A minibinder against a phosphate ABC transporter substrate-binding protein

A phenylalanine projects from a helix of the phosphate ABC transporter substrate-binding protein from Oxalobacteraceae. Around its aromatic ring lies a site made mostly of small or nonpolar side chains, interspersed with lysines. The binder is a 66-residue protein with three helices. All structures and binding outcomes described here are predictions from a computational model, and none has been measured in an experiment.

Target sequence: MPRHTLPSLLLALACCQPAWALSGEMVVIVSARNATDALRADQVADIFLGQSGRFPDGAQASAVDQPIGAAQRDAFYLKVAAKSPALLKAYWTKMIFTGRGQPPREVPDSAAVRRLVADNPGLIGYIDRDALDASVKPVLVVR

Starting binder sequence: GPSLEERFDAAYEIAQQYDPDGDNYAELIQEVIDILSGDDEQDDLPEEERRDFEEFIEELRLKLRQ

This is the structural model for those sequences.
């Protein structure tokens, strides 16, 4: 099996990233082609909870979710919308029975979310920060 | 009895089957009411969430009267 110092060095550089780059943080992303550069947490929450279908410039916005039970999903909704997993399910139960909306489509993981969002300027998603690359841009850091 | 989380999980599962034009929509609504109104009320909910939740249950009861 070939071993290259560059792959090990790249891995070491990732491990030696400053503390602000630790994998505990998440980012909300849009396509690099999207005109929106920043969103407040309340604007993001409104989009993900189906209360708004538009970015601030008026362009259509559609959320994508990570799967039910994923730690990233639970952290995202708790921090951005103050909804535990149970409260989120209660919220969507209300929306479905009152005909006011459906939860976003689920996408398997951060890498899949990134790829889908990169290819579709109307989409907004959340990913682990360490999955971020130049194909997308962060519009909110989830602390 | 089941925890609040287990009750919301069950209600959400029923919601995914819900079709307002289906033959059994009233039965699904009643089942959700029964699950959410169980003996173990929502002790751990903040007051505003409890009020919103109670309003939702009442809205469902009104749907059954139609």
């Amino acid at each position: 099996m070939p071993r290259h110092t560059l792959p090990s060095l790249l891995l070491a550089l990732a491990c030696c990233q400053p503390a602000w780059a630790l994998s505990g943080e998440m980012v909300v992303i849009v396509s690099a082609r999207n005109a929106t550069d920043a969103l407040r947490a309340d604007q993001v929450a409104d989009i993900f909870l189906g209360q708004s279908g538009r970015f601030p410039d008026g362009a259509q916005a559609s959320a994508v979710d990570q799967p039910i039970g994923a730690a990233q999903r639970d952290a995202f909704y708790l921090k951005v919308a103050a909804k535990s997993p149970a409260l989120l399910k209660a919220y969507w139960t209300k929306m479905i029975f009152t005909g006011r909306g459906q939860p976003p489509r689920e996408v398997p993981d951060s890498a899949a979310v990134r790829r889908l969002v990169a290819d579709n300027p109307g989409l907004i998603g959340y990913i682990d920060r360490d999955a971020l690359d130049a194909s997308v841009k962060p519009v909110l850091v989830v602390r | 009895g089941p925890s609040l989380e287990e009750r919301f999980d069950a209600a959400y599962e029923i919601a995914q089957q819900y079709d307002p034009d289906g033959d059994n929509y009233a039965e699904l609504i009643q089942e959700v009411i029964d699950i959410l109104s169980g003996d173990d009320e929502q002790d751990d909910l903040p007051e505003e969430e409890r009020r919103d939740f109670e309003e939702f249950i009442e809205e469902l009861r009104l749907k059954l009267r139609q």

The phenylalanine is F97, and the target's helical face runs back from it through I96, K94, T93, W92, A90 and K89 to L87 and A86. The binder lays its first helix along this face, while its second and third helices approach F97. Every replacement is made in the binder, and each design is compared with its parent, the best sequence up to that point.

The first design is E5L+I29M+D52E. In the parent, E5 of the first helix rests on the target's A86, I29 of the second lies against F97, and D52 of the third grazes K94. By the model, this design is less likely to bind. M29 still meets F97, but L5 only brushes A86 and E52 makes no lasting contact. The binder's F8 also loses A86, and its Y18 leaves I96 and F97. New contacts from binder E59 to target R100 and from binder K63 to target T98 apparently do not make up for the lost packing.

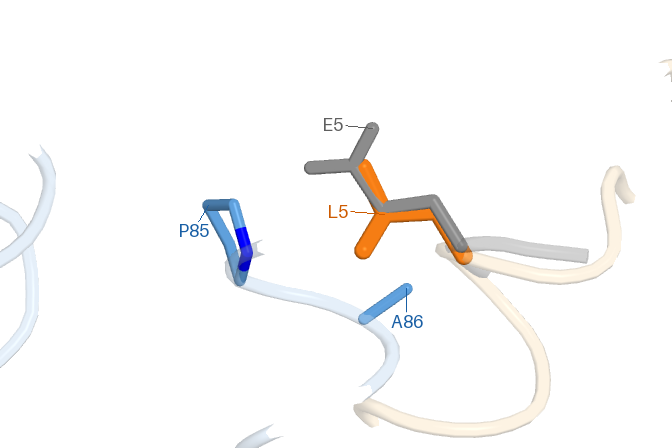
E5L beside target P85 and A86, with the old side chain in gray, the new one in orange and target residues in blue. The close-ups each come from a single predicted structure, whose polar contacts are dashed; the text goes by what most predictions agree on, which may be fewer bonds.

In F8H+L28I+L45V, the residues replaced are F8, which covers the target's A86 and A90 from the first helix, L28, which skims F97 from the second, and L45, a loop residue against L87. The model finds binding much less likely and cannot place the binder with confidence. A polar histidine may be a poor cover for alanine methyl groups, though either leucine replacement could also be responsible.

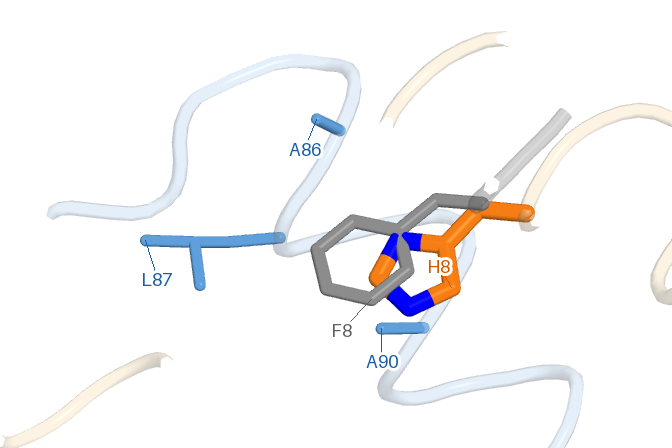
F8H with target A86, L87 and A90.

F8E+L60Y changes the same ring over A86 and A90, along with L60, which meets F97 from the third helix. This design is far less likely to bind, by the model, and has no dependable pose. Burying a carboxylate against alanines is usually costly, and tyrosine may be too bulky for the space beside F97.

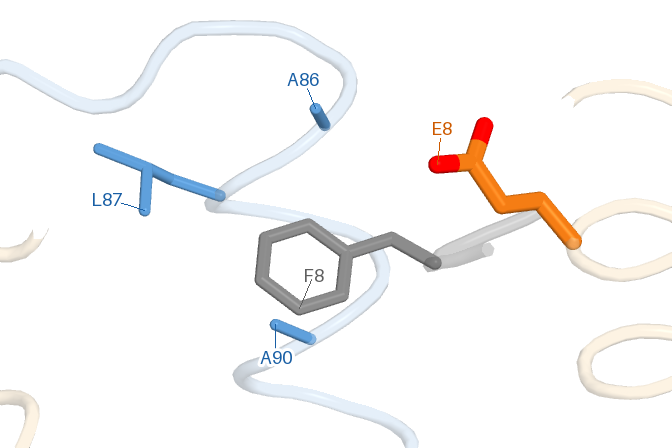
F8E, laid onto the parent's pose, with target A86, L87 and A90.

F8M+A11L pairs a replacement over A86 and A90 with one a helical turn away, where A11 just reaches the target's T93. Predicted binding becomes less likely. M8 keeps both alanines, L11 settles on T93, and the binder's I14 and F53 gain contact with F97 and A90 respectively. Added contact is thus no guarantee of improvement. A flexible methionine may cover the patch less well than a flat ring, or the leucine may crowd the helix.

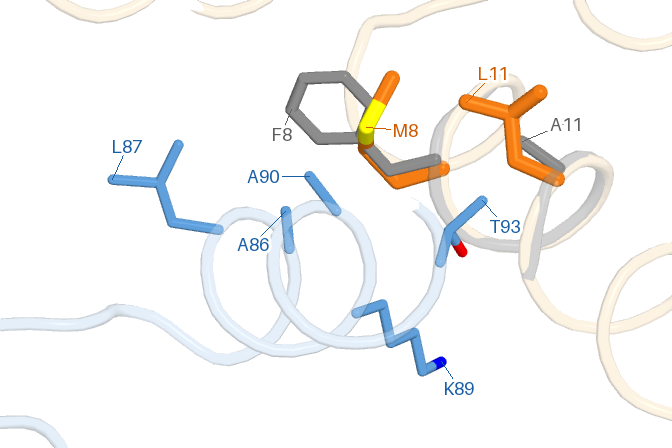
F8M and A11L with target A86, A90 and T93.

E5D+Y12F+I14M lies wholly in the first helix. E5 contacts A86, I14 glances off F97, and Y12 sits against the target's K89 and W92 while making a backbone hydrogen bond with T93. The model rates the design much less likely to bind. F12 packs against I68 and W92, without the K89 contact or the hydrogen bond. D5 scarcely reaches A86, and M14 has no steady partner. Loss of the tyrosine hydroxyl is a plausible cause, but it is not tested alone.

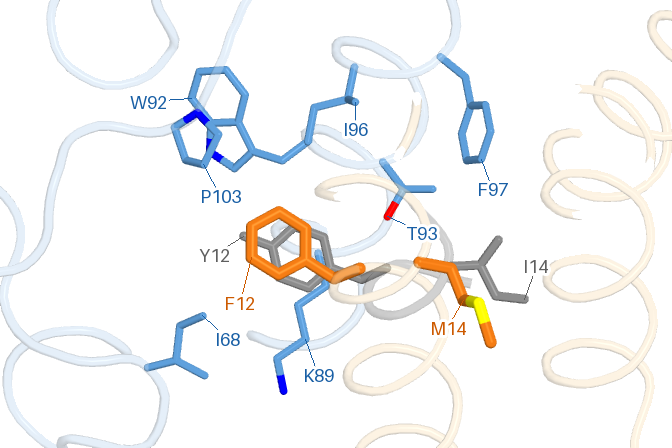
Y12F and I14M with target I68, K89, W92, T93 and F97.

L62E replaces a third-helix leucine that has no regular contact with the target. The design is about as likely to bind as its parent, by the model, and is not kept. E62 also stays clear of the target. A salt bridge appears between binder E59 and target R100, with no evident benefit.

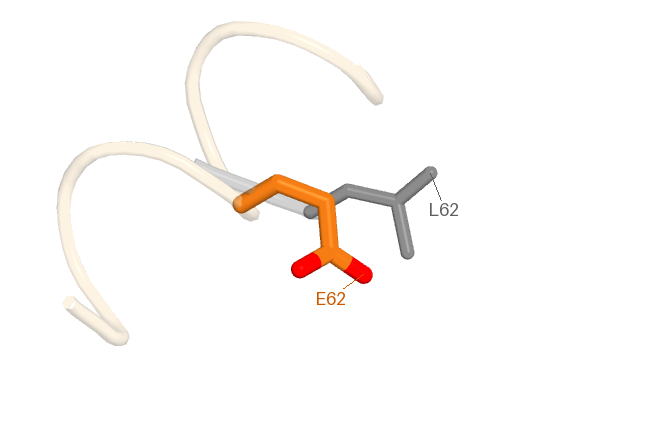
L62E, with no target residue near enough to be drawn.

In D9E+F53M, the first-helix D9 lies against the target's K89 and forms a salt bridge with it, while the third-helix F53 has no steady target contact. This design is more likely to bind, by the model, and becomes the parent. E9 keeps the packing and the salt bridge, M53 remains off the interface, and E59 again pairs with R100. Glutamate may reach the lysine more easily, and it generally suits a helix better than aspartate, but the gain belongs to both replacements together.

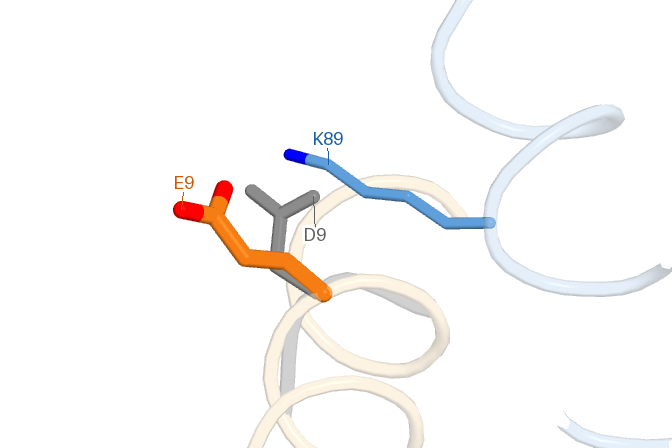
D9E with target K89.

I14A+I29D+K63V alters residues around F97. I29 presses against the ring, I14 only grazes it, and K63 in the third helix brushes both F97 and T98. The modelled chance of binding falls sharply, and no reliable pose emerges. Aspartate is the natural suspect, since it puts a charge where a hydrocarbon side chain meets the ring, though the other replacements may contribute.

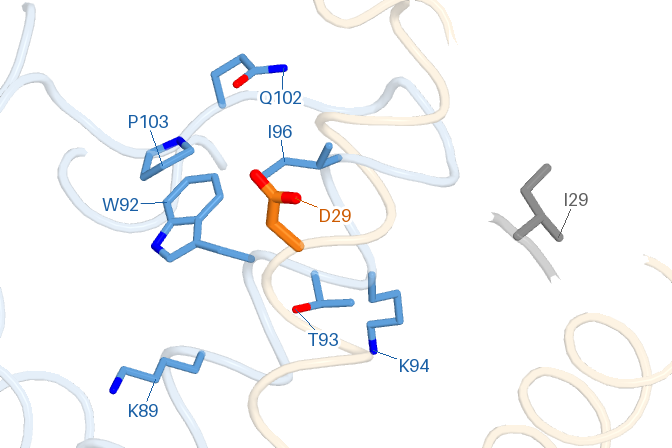
I29D, laid onto the parent's pose, with target residues including W92, T93, K94 and I96.

F8Y+E9Q adds a hydroxyl to the ring over A86 and A90 and removes the charge that pairs with K89. By the model, binding is less likely. Y8 still covers the alanines, and Q9 still lies against K89, now through a hydrogen bond. Binder E59 loses both T98 and R100. Trading an ion pair for a neutral hydrogen bond could explain the decline, as could placing a hydroxyl near a nonpolar patch.

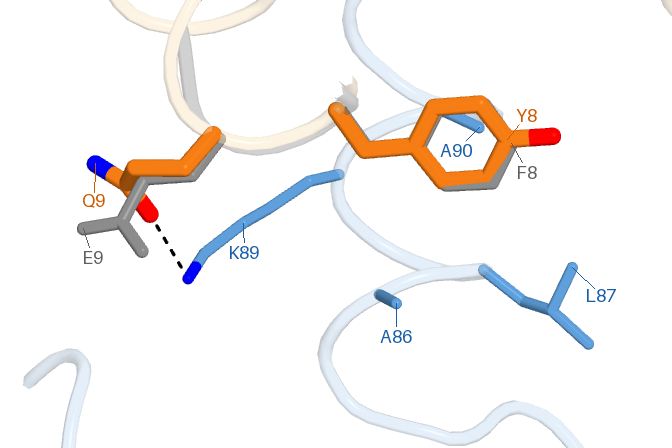
F8Y and E9Q with target A86, K89 and A90.

I29V removes a single methylene group from the second-helix isoleucine that lies against F97. The model makes this design far less likely to bind. V29 still contacts F97, so the pattern of contacts does not explain so large an effect. The shorter side chain may leave a gap beside the ring or between the binder's own helices.

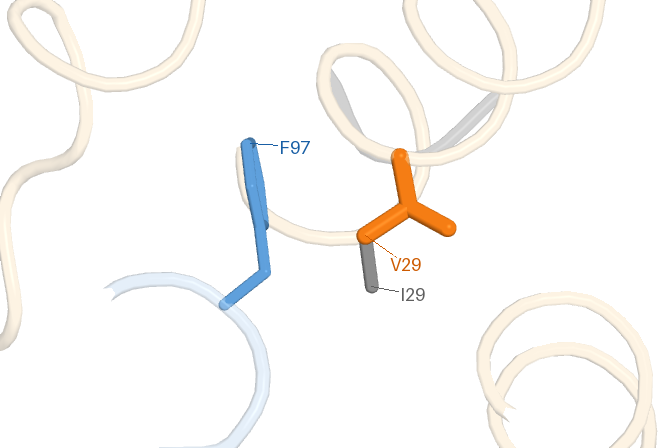
I29V with target F97.

Q42W changes a loop glutamine that has no lasting contact with the target. The design is more likely to bind, according to the model, and is adopted as the parent. W42 makes no steady contact either, and the salt bridge from E59 to R100 disappears. The contacts offer no explanation for the gain, which may arise within the binder's own fold.

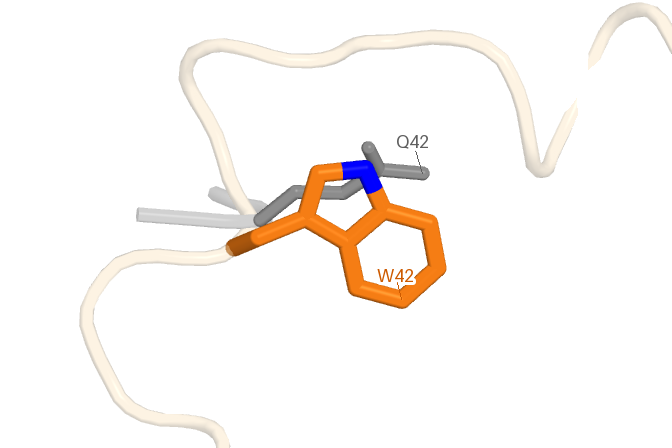
Q42W, with no target residue within drawing range.

A15F+F56M involves two centrally placed residues. A15, in the first helix, fits against the target's T93, I96 and F97, while F56, in the third, spans T93, K94, F97 and T98. Binding is predicted to be much less likely, and the model settles on no trustworthy pose. A phenyl ring probably cannot fit where the alanine methyl sits, and methionine may not reproduce the broad face of F56.

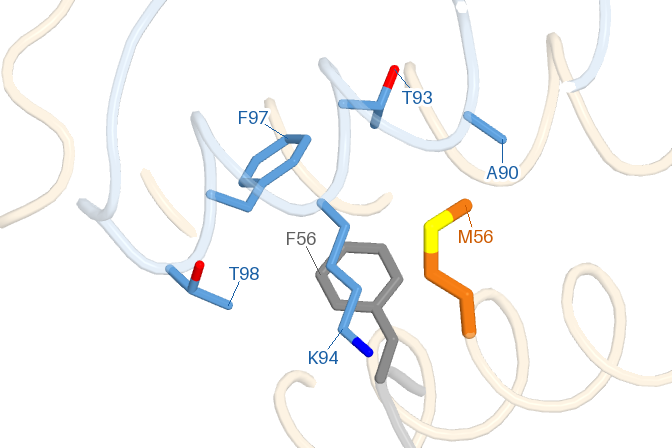
F56M with target A90, T93, K94, F97 and T98.

R51E+L62E introduces two acids into the third helix, at positions without steady target contacts. The model sees essentially no change in the likelihood of binding, and the parent stays. Neither glutamate engages the target, which suggests that extra negative charge away from the interface does little, even though the site contains lysines.

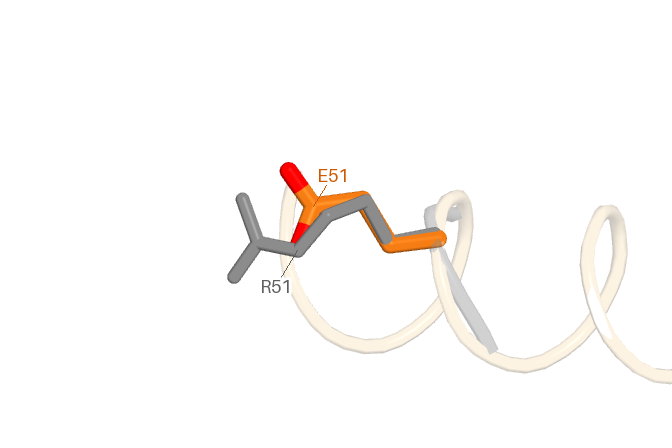
R51E, with no target residue close enough to appear.

F56V changes only the ring that spans T93, K94, F97 and T98. It leaves the binder far less likely to bind, by the model. V56 touches A90 and K94 but no longer reaches F97 or the threonines. In the binder's first helix, E5 loses its packing on A86, E9 its packing on K89, and Y12 its hydrogen bond with T93. E59 gains K94 and R100, yet the wider losses suggest that the large ring helps seat the whole binder.

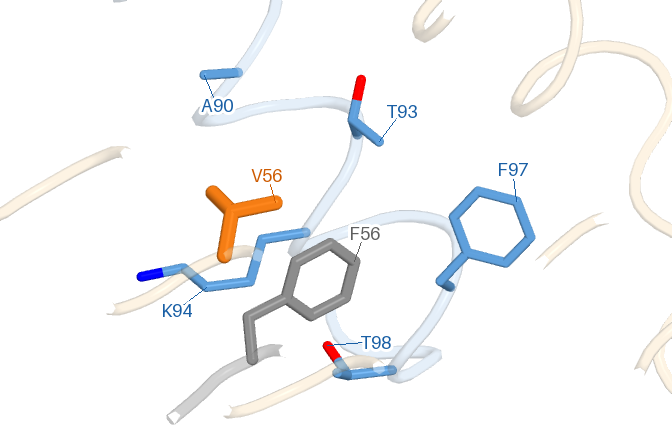
F56V with target A90, T93, K94, F97 and T98.

In I14V+Y25A+P46G, I14 only skims F97, and neither the second-helix Y25 nor the loop residue P46 has a steady target contact. By the model, the design is more likely to bind, and it becomes the parent. V14 skims F97 as before, while A25 and G46 remain off the interface. These contacts do not account for the gain. Alanine may favor the helix and glycine may relax the loop, but no one replacement can be credited.

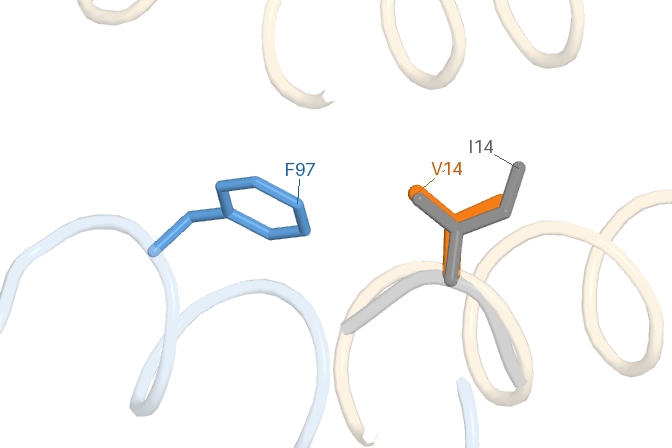
I14V with target F97.

F8W+A11T+Y18I replaces the ring over A86 and A90, the alanine at the edge of T93, and the loop tyrosine that lies against the target's I96 and F97. The predicted likelihood of binding drops steeply. W8 leaves A86 and lies on A90, T93 and K94, T11 grazes T93 and F97, and I18 keeps F97 but loses I96. The binder's A15 also comes away from T93. The larger side chains at 8 and 11 may be levering the first helix out of place.

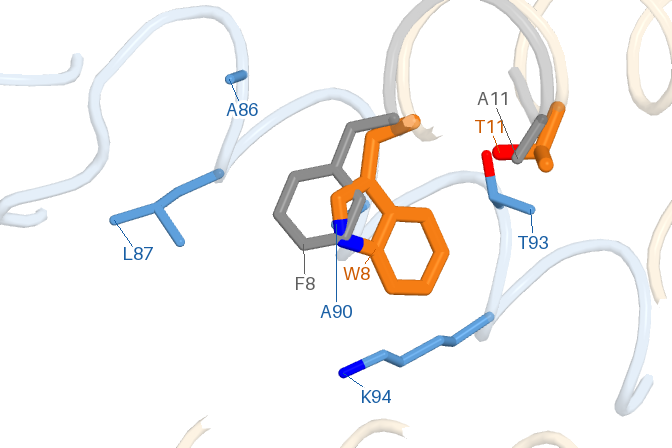
F8W and A11T with target A86, A90, T93 and K94.

A11Q+V14T+Y18W changes A11 and V14, which lightly touch T93 and F97 respectively, and Y18 against I96 and F97. This design is much less likely to bind, by the model, and its placement is uncertain. Polar groups near F97 and T93 may be poorly accommodated, or tryptophan may be too large for the tyrosine's place.

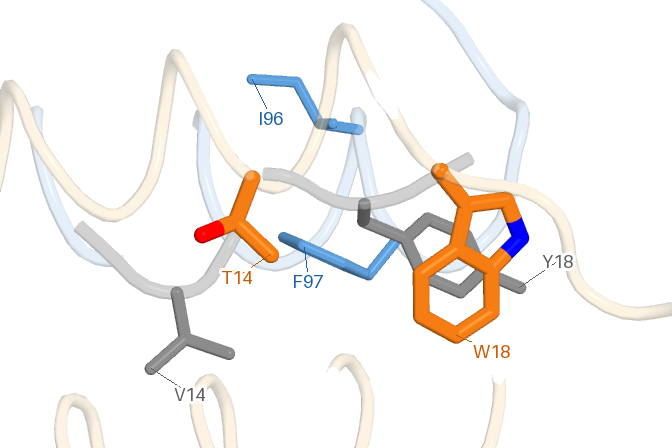
Y18W and V14T with target I96 and F97.

E9D+Y18R shortens the acid paired with K89 and replaces the tyrosine against I96 and F97. The model judges binding far less likely and gives no credible pose. Because aspartate at 9 forms the salt bridge in the starting design, suspicion falls mainly on arginine, which brings a charge to a nonpolar surface.

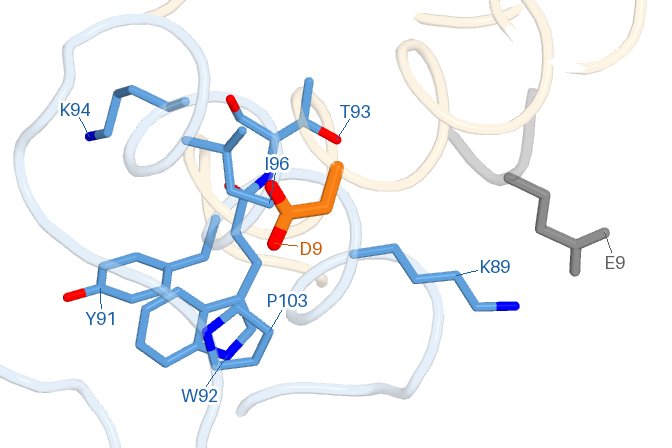
E9D, laid onto the parent's pose, with target residues including K89, W92 and T93.

The best design overall carries D9E+I14V+Y25A+Q42W+P46G+F53M. By the model, it is far more likely to bind than the starting design, and its interface is predicted with confidence.

Final binder sequence: GPSLEERFEAAYEVAQQYDPDGDNAAELIQEVIDILSGDDEWDDLGEEERRDMEEFIEELRLKLRQ

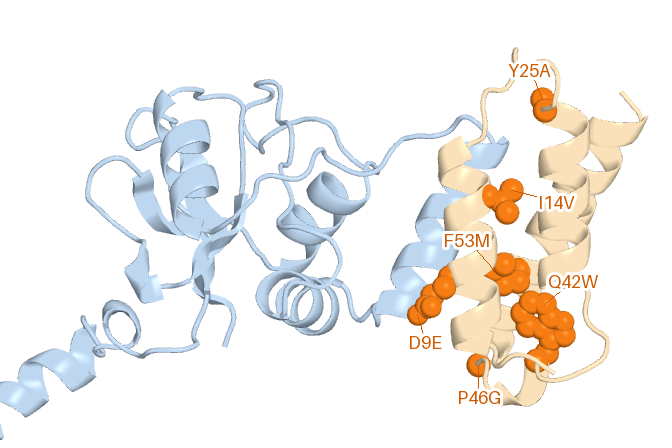
The whole final complex, with the target in pale blue, the binder in pale orange and side chains that differ from the start as orange spheres.

The predictions favor a binder that encloses the target's F97 in closely fitted, largely nonpolar side chains, here A15, Y18, I29, V32, F56 and L60. The clearest evidence is for the aromatic ring at 56 and isoleucine at 29, since valine alone at either position is predicted to be very costly. Evidence from combined replacements supports a small residue at 15, tyrosine at 18 against I96, phenylalanine at 8 over A86 and A90, and tyrosine at 12 by W92 and T93. At the margins, the favored design offers acids to the target's lysines, with E9 paired to K89 and D52 to K94, whereas a salt bridge to R100 does not track the outcome.

The predictions argue against charge on the nonpolar patches, extra bulk where the first helix lies close to the target, and trimming the side chains that pack firmly on F97. They favor preserving that core and varying its surroundings, where most of the retained replacements lie.